The binder, an antibody Fv, covers a patch of short helices and the loop between them, where charged side chains lie beside tyrosines and glycines. The patch belongs to a PadR N-terminal domain-containing transcription regulator from Micrococcales. Every structure and binding change described here is a computational prediction, not an experimental observation.

Target sequence: MTTVDWNQELIRAALPQAVLAVLRNGESHGYAIAELLREHGFERIKGGTLYPLLKRLEDQGLVEHRWQHDRAGPGRKQFALTGHGRTELERAVAAWQQMDSALTTLRSTRKEQP

Starting design: VH: EVQLVESGGGLVQPGGSLRLSCAASGYTRPFGDLNWVRQAPGKGLEWMGWIGARSGSAIYADSVKGRFTFSLDTSKSTAYLQMNSLRAEDTAVYYCARAGSPFHFAYWGQGTLVTVSS VL: DIQMTQSPSSLSASVGDRVTITCKASQNIDEELAWYQQKPGKAPKALIYSADILQSGVPYRFSGSGSGTDFTLTISSLQPEDFATYYCQQDLSDTDTFGQGTKVEIK

Backbone model:
């Protein structure tokens, strides 16, 4: 009695692109990123998932950070999309659209019996 | 103004079942996700799990996994908690709670008491 | 799961006292910590999120500090309405975890 969590599978694939898309509109700290994601249907992207992803995107040169130093304790990172990140976001969008088109074609294709 | 109201609590025998409701009102954002938290008499808060309406996904704490099921009816802005195979240690006040920005619980219902006793 | 340990379990204080409650996480949770106040027979009420950001409508005598594993809730001048149980909660991981609570009582 196990159903596949298709939304979770799709979220896993789409999350890097979604984060880049959030950052295209301006730099943001992790809370603001998570809230915008939640507003758009990525309902439970907590820091334990989001920060490793942001680190990976930064290592790839797609995002960068600066420290906000107006609080006690460790500073809070502000993330921004790089120029390379903008280019990769456009490529990711195109790739997603191509995959959607391919899946649509496969679902519509059937072989009728004579 | 977001408001959450639990209902359906009561007295039930061990091994029995009960369904709780959590009705949301005054909402300016789509009803989307909800947490369940319980508190045994004189004890601390225990997070029981979460359900998301858009994803259809649910996460259950180990203490209730397999016995409890979360569901949503978005047309009624209502979440449900189906409790089966109830045990004495399930006696608690049951709260529904919604995360604010971003994930701390900014909105709580008043709670509904479930007593599991023979 | 990330374990949250509060201390003290209870304390007695007088109106006007400065009260400090600590919360320790079993692993680094950055600033992903919230504090709640609960009075008998009532639902918990959010006080602080993100370790040090005050929830709207919460009096300024409440403050939070800390990051990583060690966190503090401070009430700068205790008021009669502040006698309650206080809980910390990590919200970094998919499973939310509460501390066991700290009861603040009238001396």

Numbering runs sequentially along each chain, without an antibody numbering scheme. The starting design is the first lead.

## Variant 1

Q: What does heavy-chain A99D, in CDR-H3, do to the starting design?

A: Computed binding goes up. Like the alanine, D99 hydrogen-bonds to target R38 through its backbone. Heavy-chain S101 now rests against target E35, while heavy-chain F103 leaves target I45. No salt bridge appears yet, but a negative charge near R38 is plausibly favorable. This variant becomes the current lead.

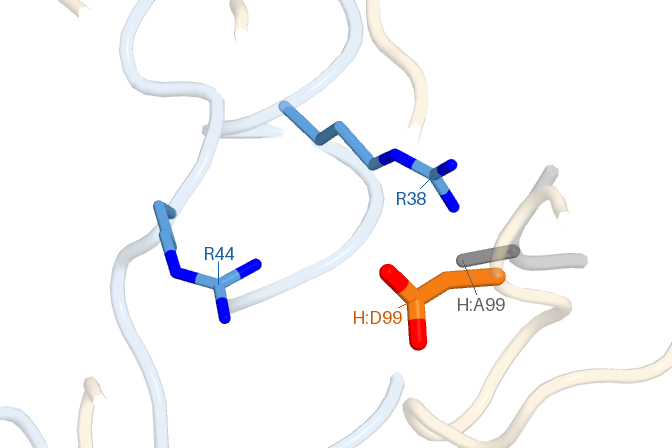
Heavy-chain A99D with target R38 and R44; in all close-ups the old side chain is gray, the new one orange and the target's residues blue. Each close-up shows one of several predicted models, with close polar atoms joined by dashes; the text goes by what most predictions agree on, which may be fewer bonds.

## Variant 2

Q: How does the current lead respond to heavy-chain N35A with light-chain I53L?

A: Computed binding goes down sharply, and no reliable bound structure emerges. N35, in CDR-H1, only grazes target R44 in the lead, and I53, in CDR-L2, only grazes target R71. Such faint contacts do not explain the drop. One of these residues may support the shape of the binding loops. Neither substitution is kept.

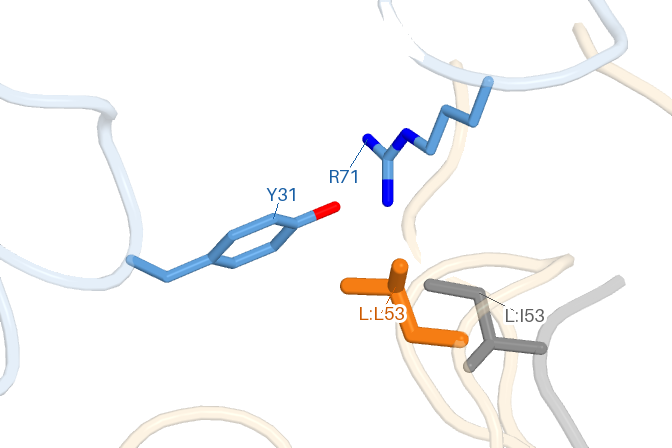
Light-chain I53L with target Y31 and R71.

## Variant 3

Q: What follows from heavy-chain S55N with light-chain L92Y?

A: Computed binding goes up. In CDR-H2, S55 hydrogen-bonds to target N7 and E43, whereas N55 merely brushes N7; the backbone of heavy-chain A53 picks up a bond to E43. In CDR-L3, Y92 keeps the leucine's packing against target G47 and G48 and its backbone bond to G48. A flat ring may suit the exposed backbone of these glycines, though neither substitution is tested alone. Both enter the current lead.

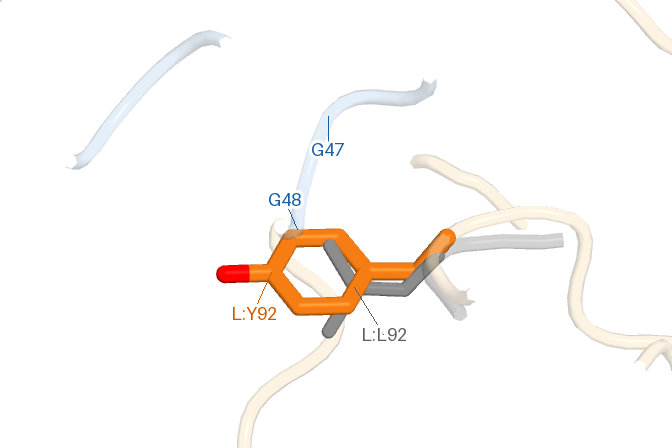
Light-chain L92Y with target G47 and G48.

## Variant 4

Q: What happens with light-chain D30Y/D91Y?

A: Computed binding stays about level. In CDR-L1, Y30 lies against target Y51, which the aspartate hardly reaches. Position 91, in CDR-L3, stays at the edge of target K46. Heavy-chain I59, P102 and F103 gain contacts, while heavy-chain D99 loses its backbone bond to target R38. The added packing brings no net benefit, and the lead is unchanged.

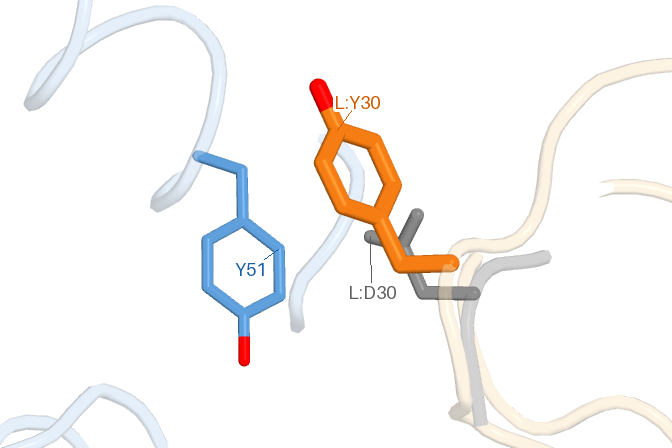
Light-chain D30Y with target Y51.

## Variant 5

Q: What is the effect of heavy-chain W50G with light-chain Y92E?

A: Computed binding goes far down, leaving no trustworthy pose. In the lead, W50 of CDR-H2 presses against target E43 and R44, and Y92 covers target G47 and G48. Glycine removes one ring and glutamate replaces the other with a charge, probably stripping away much of the buried surface. The blame cannot be divided, and both are discarded.

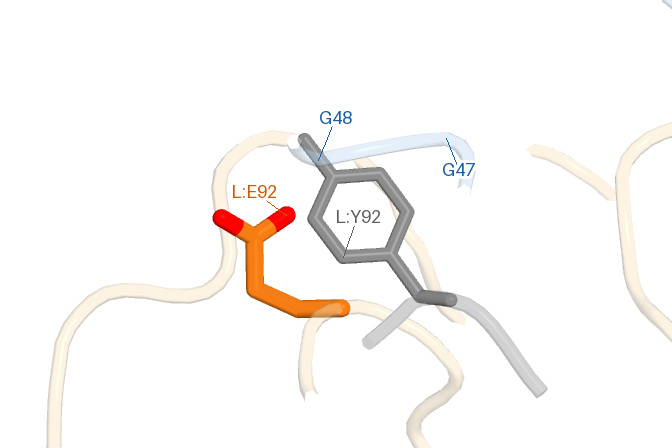
Light-chain Y92E with target G47 and G48.

## Variant 6

Q: How does light-chain E32D/D91Y compare with the current lead?

A: Computed binding goes up. E32, in CDR-L1, only skims target G47 and Y51 in the lead, but the shorter D32 hydrogen-bonds to Y51 and sits against it. Y91 remains marginal to target K46. Heavy-chain D99 trades its backbone bond to target R38 for a salt bridge, and the heavy-chain backbone bonds to R38 from P102 instead of G100. Heavy-chain I59 meets target R44.

Since D91Y brings no net gain in variant 4, E32D is the likelier contributor, although the two may cooperate. Both join the current lead.

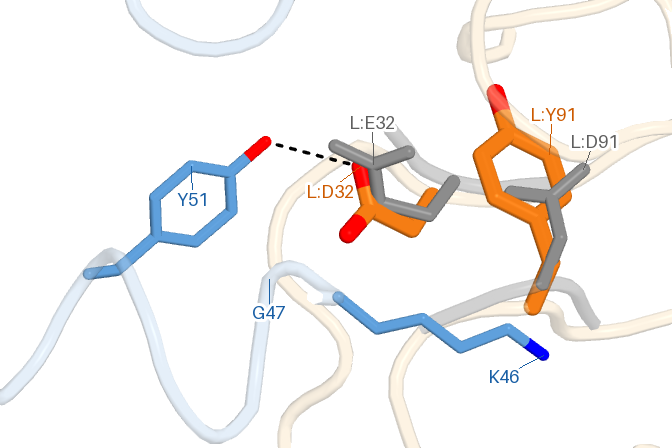
Light-chain E32D/D91Y with target K46, G47 and Y51.

## Variant 7

Q: Where does heavy-chain S57K with light-chain Y91E leave the design?

A: Computed binding goes down. K57, in CDR-H2, forms no salt bridge with target E43, grazing it much as the serine does. E91 likewise fails to pair with target K46. Meanwhile, light-chain D32 loses its hydrogen bond to target Y51, light-chain Y92 leaves that ring, and heavy-chain I59 leaves target R44. These indirect losses may explain the decline. The lead stands.

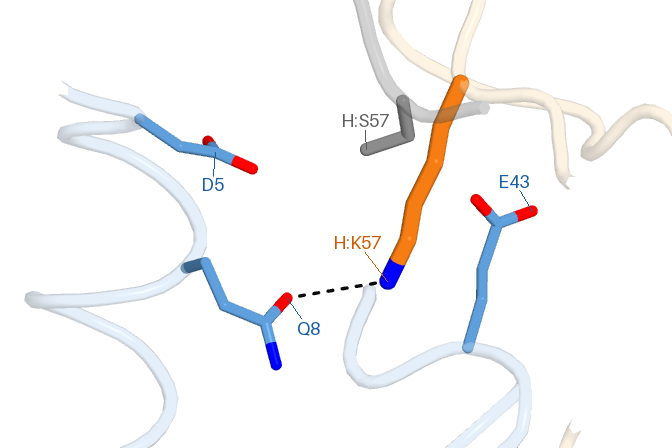
Heavy-chain S57K with target D5, Q8 and E43.

## Variant 8

Q: What comes of heavy-chain G100I/S101D in CDR-H3?

A: Down goes computed binding. S101 hydrogen-bonds to target E35, whereas D101 lies against target Y31 and E35, putting two negative charges together. I100 makes only a glancing contact with E35, in place of the glycine's with target R38. Light-chain D32 also loses its bond to target Y51. Repulsion is a reasonable suspect, though the isoleucine may contribute. Neither is retained.

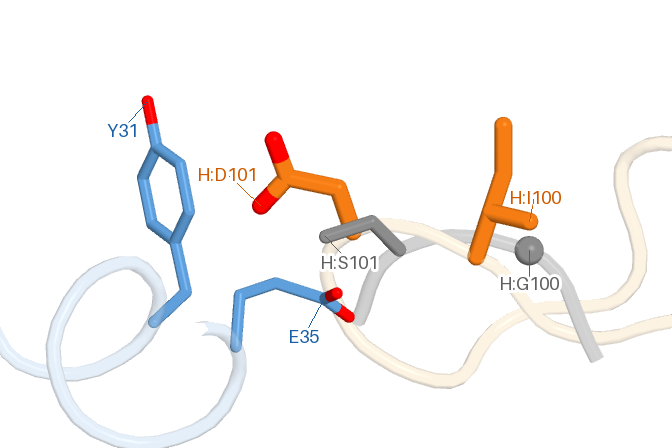
Heavy-chain G100I/S101D with target Y31 and E35.

## Variant 9

Q: What does heavy-chain R54Q, in CDR-H2, change?

A: Computed binding hardly moves. R54 hydrogen-bonds to the backbone of target G41 and leans on target E43. Q54 gives up those contacts but preserves the bond from its own backbone to E43, suggesting that the arginine side chain adds little. The lead keeps R54.

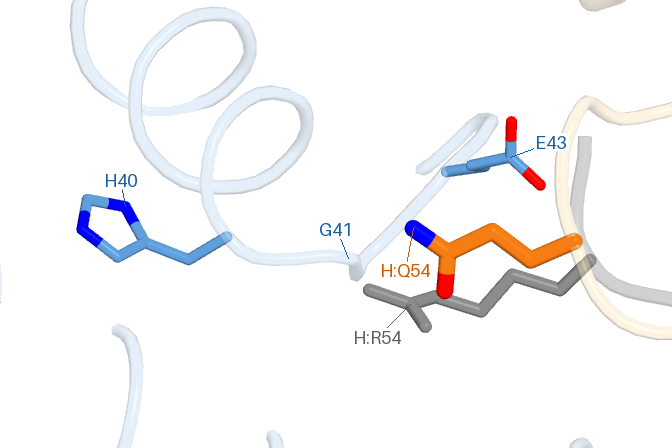
Heavy-chain R54Q with target H40, G41 and E43.

## Variant 10

Q: How does heavy-chain S101Y with light-chain Y49V fare?

A: Computed binding goes down. Y101 exchanges the serine's hydrogen bond to target E35 for packing against target H29, Y31 and R76. The pose shifts: heavy-chain D99 and F103 reach Y31, while heavy-chain P102 leaves it. Framework position 49 has no stable target contact with either side chain. The bulky ring may displace CDR-H3, or the valine may alter its support. The lead remains as it is.

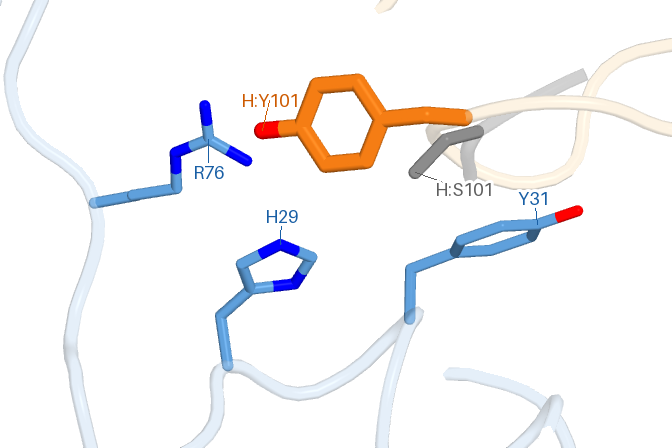
Heavy-chain S101Y with target H29, Y31 and R76, with the old binder laid onto the new pose.

## Variant 11

Q: What results from heavy-chain F103D with light-chain D94W?

A: The pair sends computed binding down. F103, in CDR-H3, nestles among target A34, R38, R44, I45 and K46; D103 replaces all this with a salt bridge to R38. In CDR-L3, W94 keeps the backbone bond to R44 and adds contact with target Q8. Backbone bonds from heavy-chain P102 to R38 and light-chain S93 to K46 disappear. The new charge pair probably cannot repay the lost ring packing. Both substitutions are dropped.

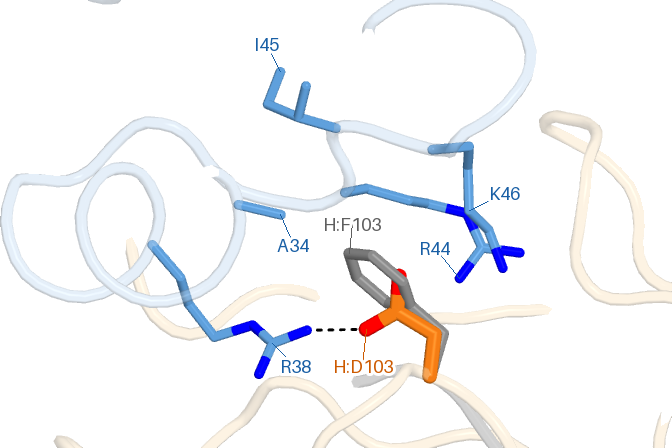
Heavy-chain F103D with target A34, R38, R44, I45 and K46.

## Variant 12

Q: What happens with heavy-chain G100A/F103Y?

A: Computed binding is essentially unchanged. A100, like glycine, just brushes target R38. Y103 still lies against target R38, R44 and K46, giving up A34 and I45 but hydrogen-bonding to the R44 backbone. Heavy-chain P102 gains packing with target A34 and E35 while losing its bond to R38. Set beside variant 11, this suggests that the aromatic ring is what matters at 103. The lead is not replaced.

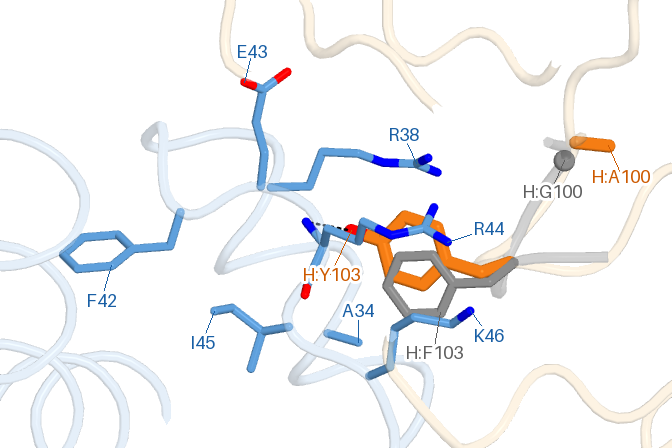
Heavy-chain G100A/F103Y with target A34, R38, F42, E43, R44, I45 and K46.

## Variant 13

Q: What is the effect of heavy-chain G52H, in CDR-H2?

A: Computed binding goes down. The glycine scarcely meets target E43, while H52 rests against it and forms a hydrogen bond. However, heavy-chain A53 loses its backbone bond to E43 and heavy-chain R29 leaves target R38, with new contacts arising at heavy-chain G100 and light-chain D52. The added bulk may disturb the loop's fit. G52 stays.

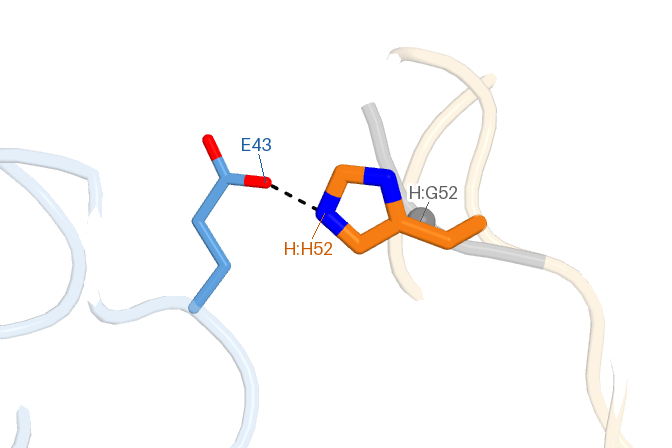
Heavy-chain G52H with target E43.

## Variant 14

Q: How does the design respond to heavy-chain G52R/S57H?

A: Computed binding goes down here too. R52 forms a salt bridge and a hydrogen bond with target E43, but brings its positive charge near target R44. H57 loses the serine's faint contact with E43. Heavy-chain R54 and D99 gain salt bridges to E43 and R44 respectively, while heavy-chain D33 loses its bridge to target R38. Together with variant 13, this suggests little room at position 52, though S57H may share responsibility. The lead is kept.

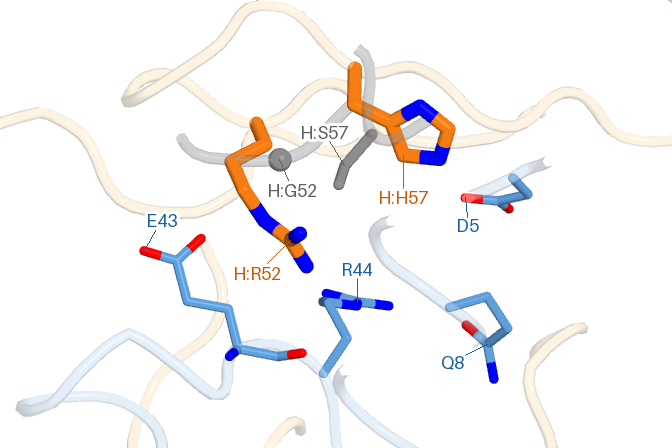
Heavy-chain G52R/S57H with target D5, Q8, E43 and R44.

## Variant 15

Q: What does heavy-chain R54H do?

A: Computed binding holds roughly steady. H54 keeps the backbone bond and packing with target E43, and its side chain hydrogen-bonds to E43 instead of target G41. Light-chain Y92 loses contact with target Y51. As with glutamine, the shared backbone bond may explain the tolerance. R54 remains in the lead.

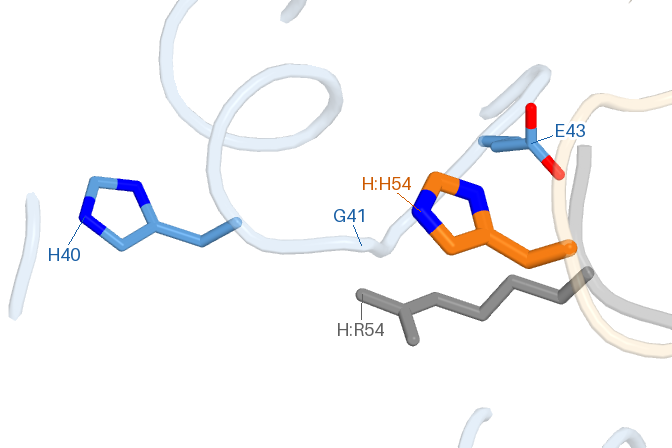
Heavy-chain R54H with target H40, G41 and E43.

## Variant 16

Q: What follows from light-chain Y92T/S93D in CDR-L3?

A: Computed binding goes down. T92 retains the backbone bond to target G48 and adds a side-chain bond there, but loses the tyrosine's packing over target G47, G48 and Y51. D93 keeps the serine's backbone bond to target K46 without forming a salt bridge. Light-chain D30 and D32 lose contacts with Y51, and heavy-chain D99 loses its bridge to target R38. Losing the ring is a plausible cause, though it is not isolated. Neither substitution is adopted.

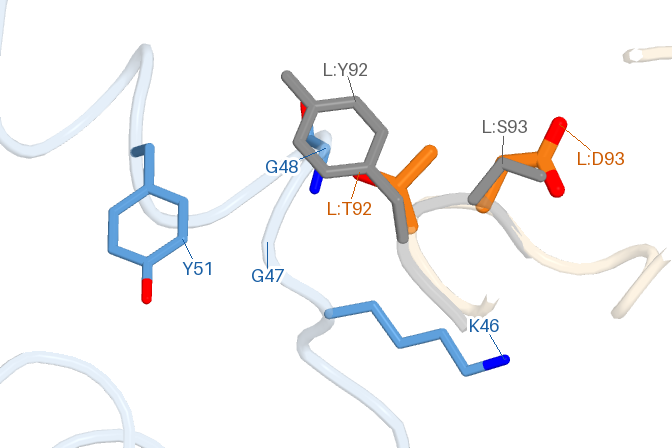
Light-chain Y92T/S93D with target K46, G47, G48 and Y51.

## The resulting design

The best design is variant 6, which carries heavy-chain S55N/A99D and light-chain E32D/D91Y/L92Y. Its computed binding is far above that of the start, and its interface is predicted with confidence.

Final design: VH: EVQLVESGGGLVQPGGSLRLSCAASGYTRPFGDLNWVRQAPGKGLEWMGWIGARNGSAIYADSVKGRFTFSLDTSKSTAYLQMNSLRAEDTAVYYCARDGSPFHFAYWGQGTLVTVSS VL: DIQMTQSPSSLSASVGDRVTITCKASQNIDEDLAWYQQKPGKAPKALIYSADILQSGVPYRFSGSGSGTDFTLTISSLQPEDFATYYCQQYYSDTDTFGQGTKVEIK

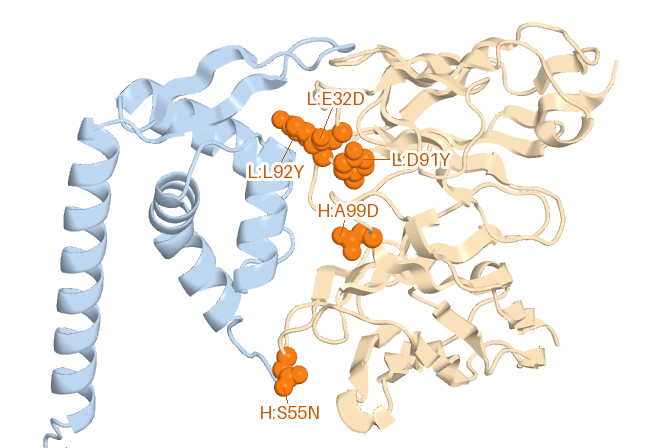
The whole final complex, with the target pale blue, the binder pale orange and the side chains that differ from the start as orange spheres.

## What this target wants

The predictions favor acidic side chains facing the target's basic ones: heavy-chain D33 and D99 at R38, and light-chain D96 at R44 and K46. They also favor aromatic packing: heavy-chain W50 against target E43 and R44, phenylalanine or tyrosine at heavy-chain 103 against target R38, R44 and K46, and light-chain Y92 over target G47, G48 and Y51. Short polar residues suit light-chain 32, where aspartate bonds to target Y51, and heavy-chain 101, where serine bonds to target E35.

Heavy-chain 54, which holds target E43 through its backbone, accepts arginine, glutamine or histidine. The predictions disfavor bulk at heavy-chain 52 and, less certainly because the substitutions come in pairs, an acid or large ring at heavy-chain 101 and the loss of the interface aromatics. Heavy-chain N35 and light-chain I53 are safest left alone despite their slight contacts. A new hydrogen bond or salt bridge is not expected to help when it comes at the cost of the surrounding fit.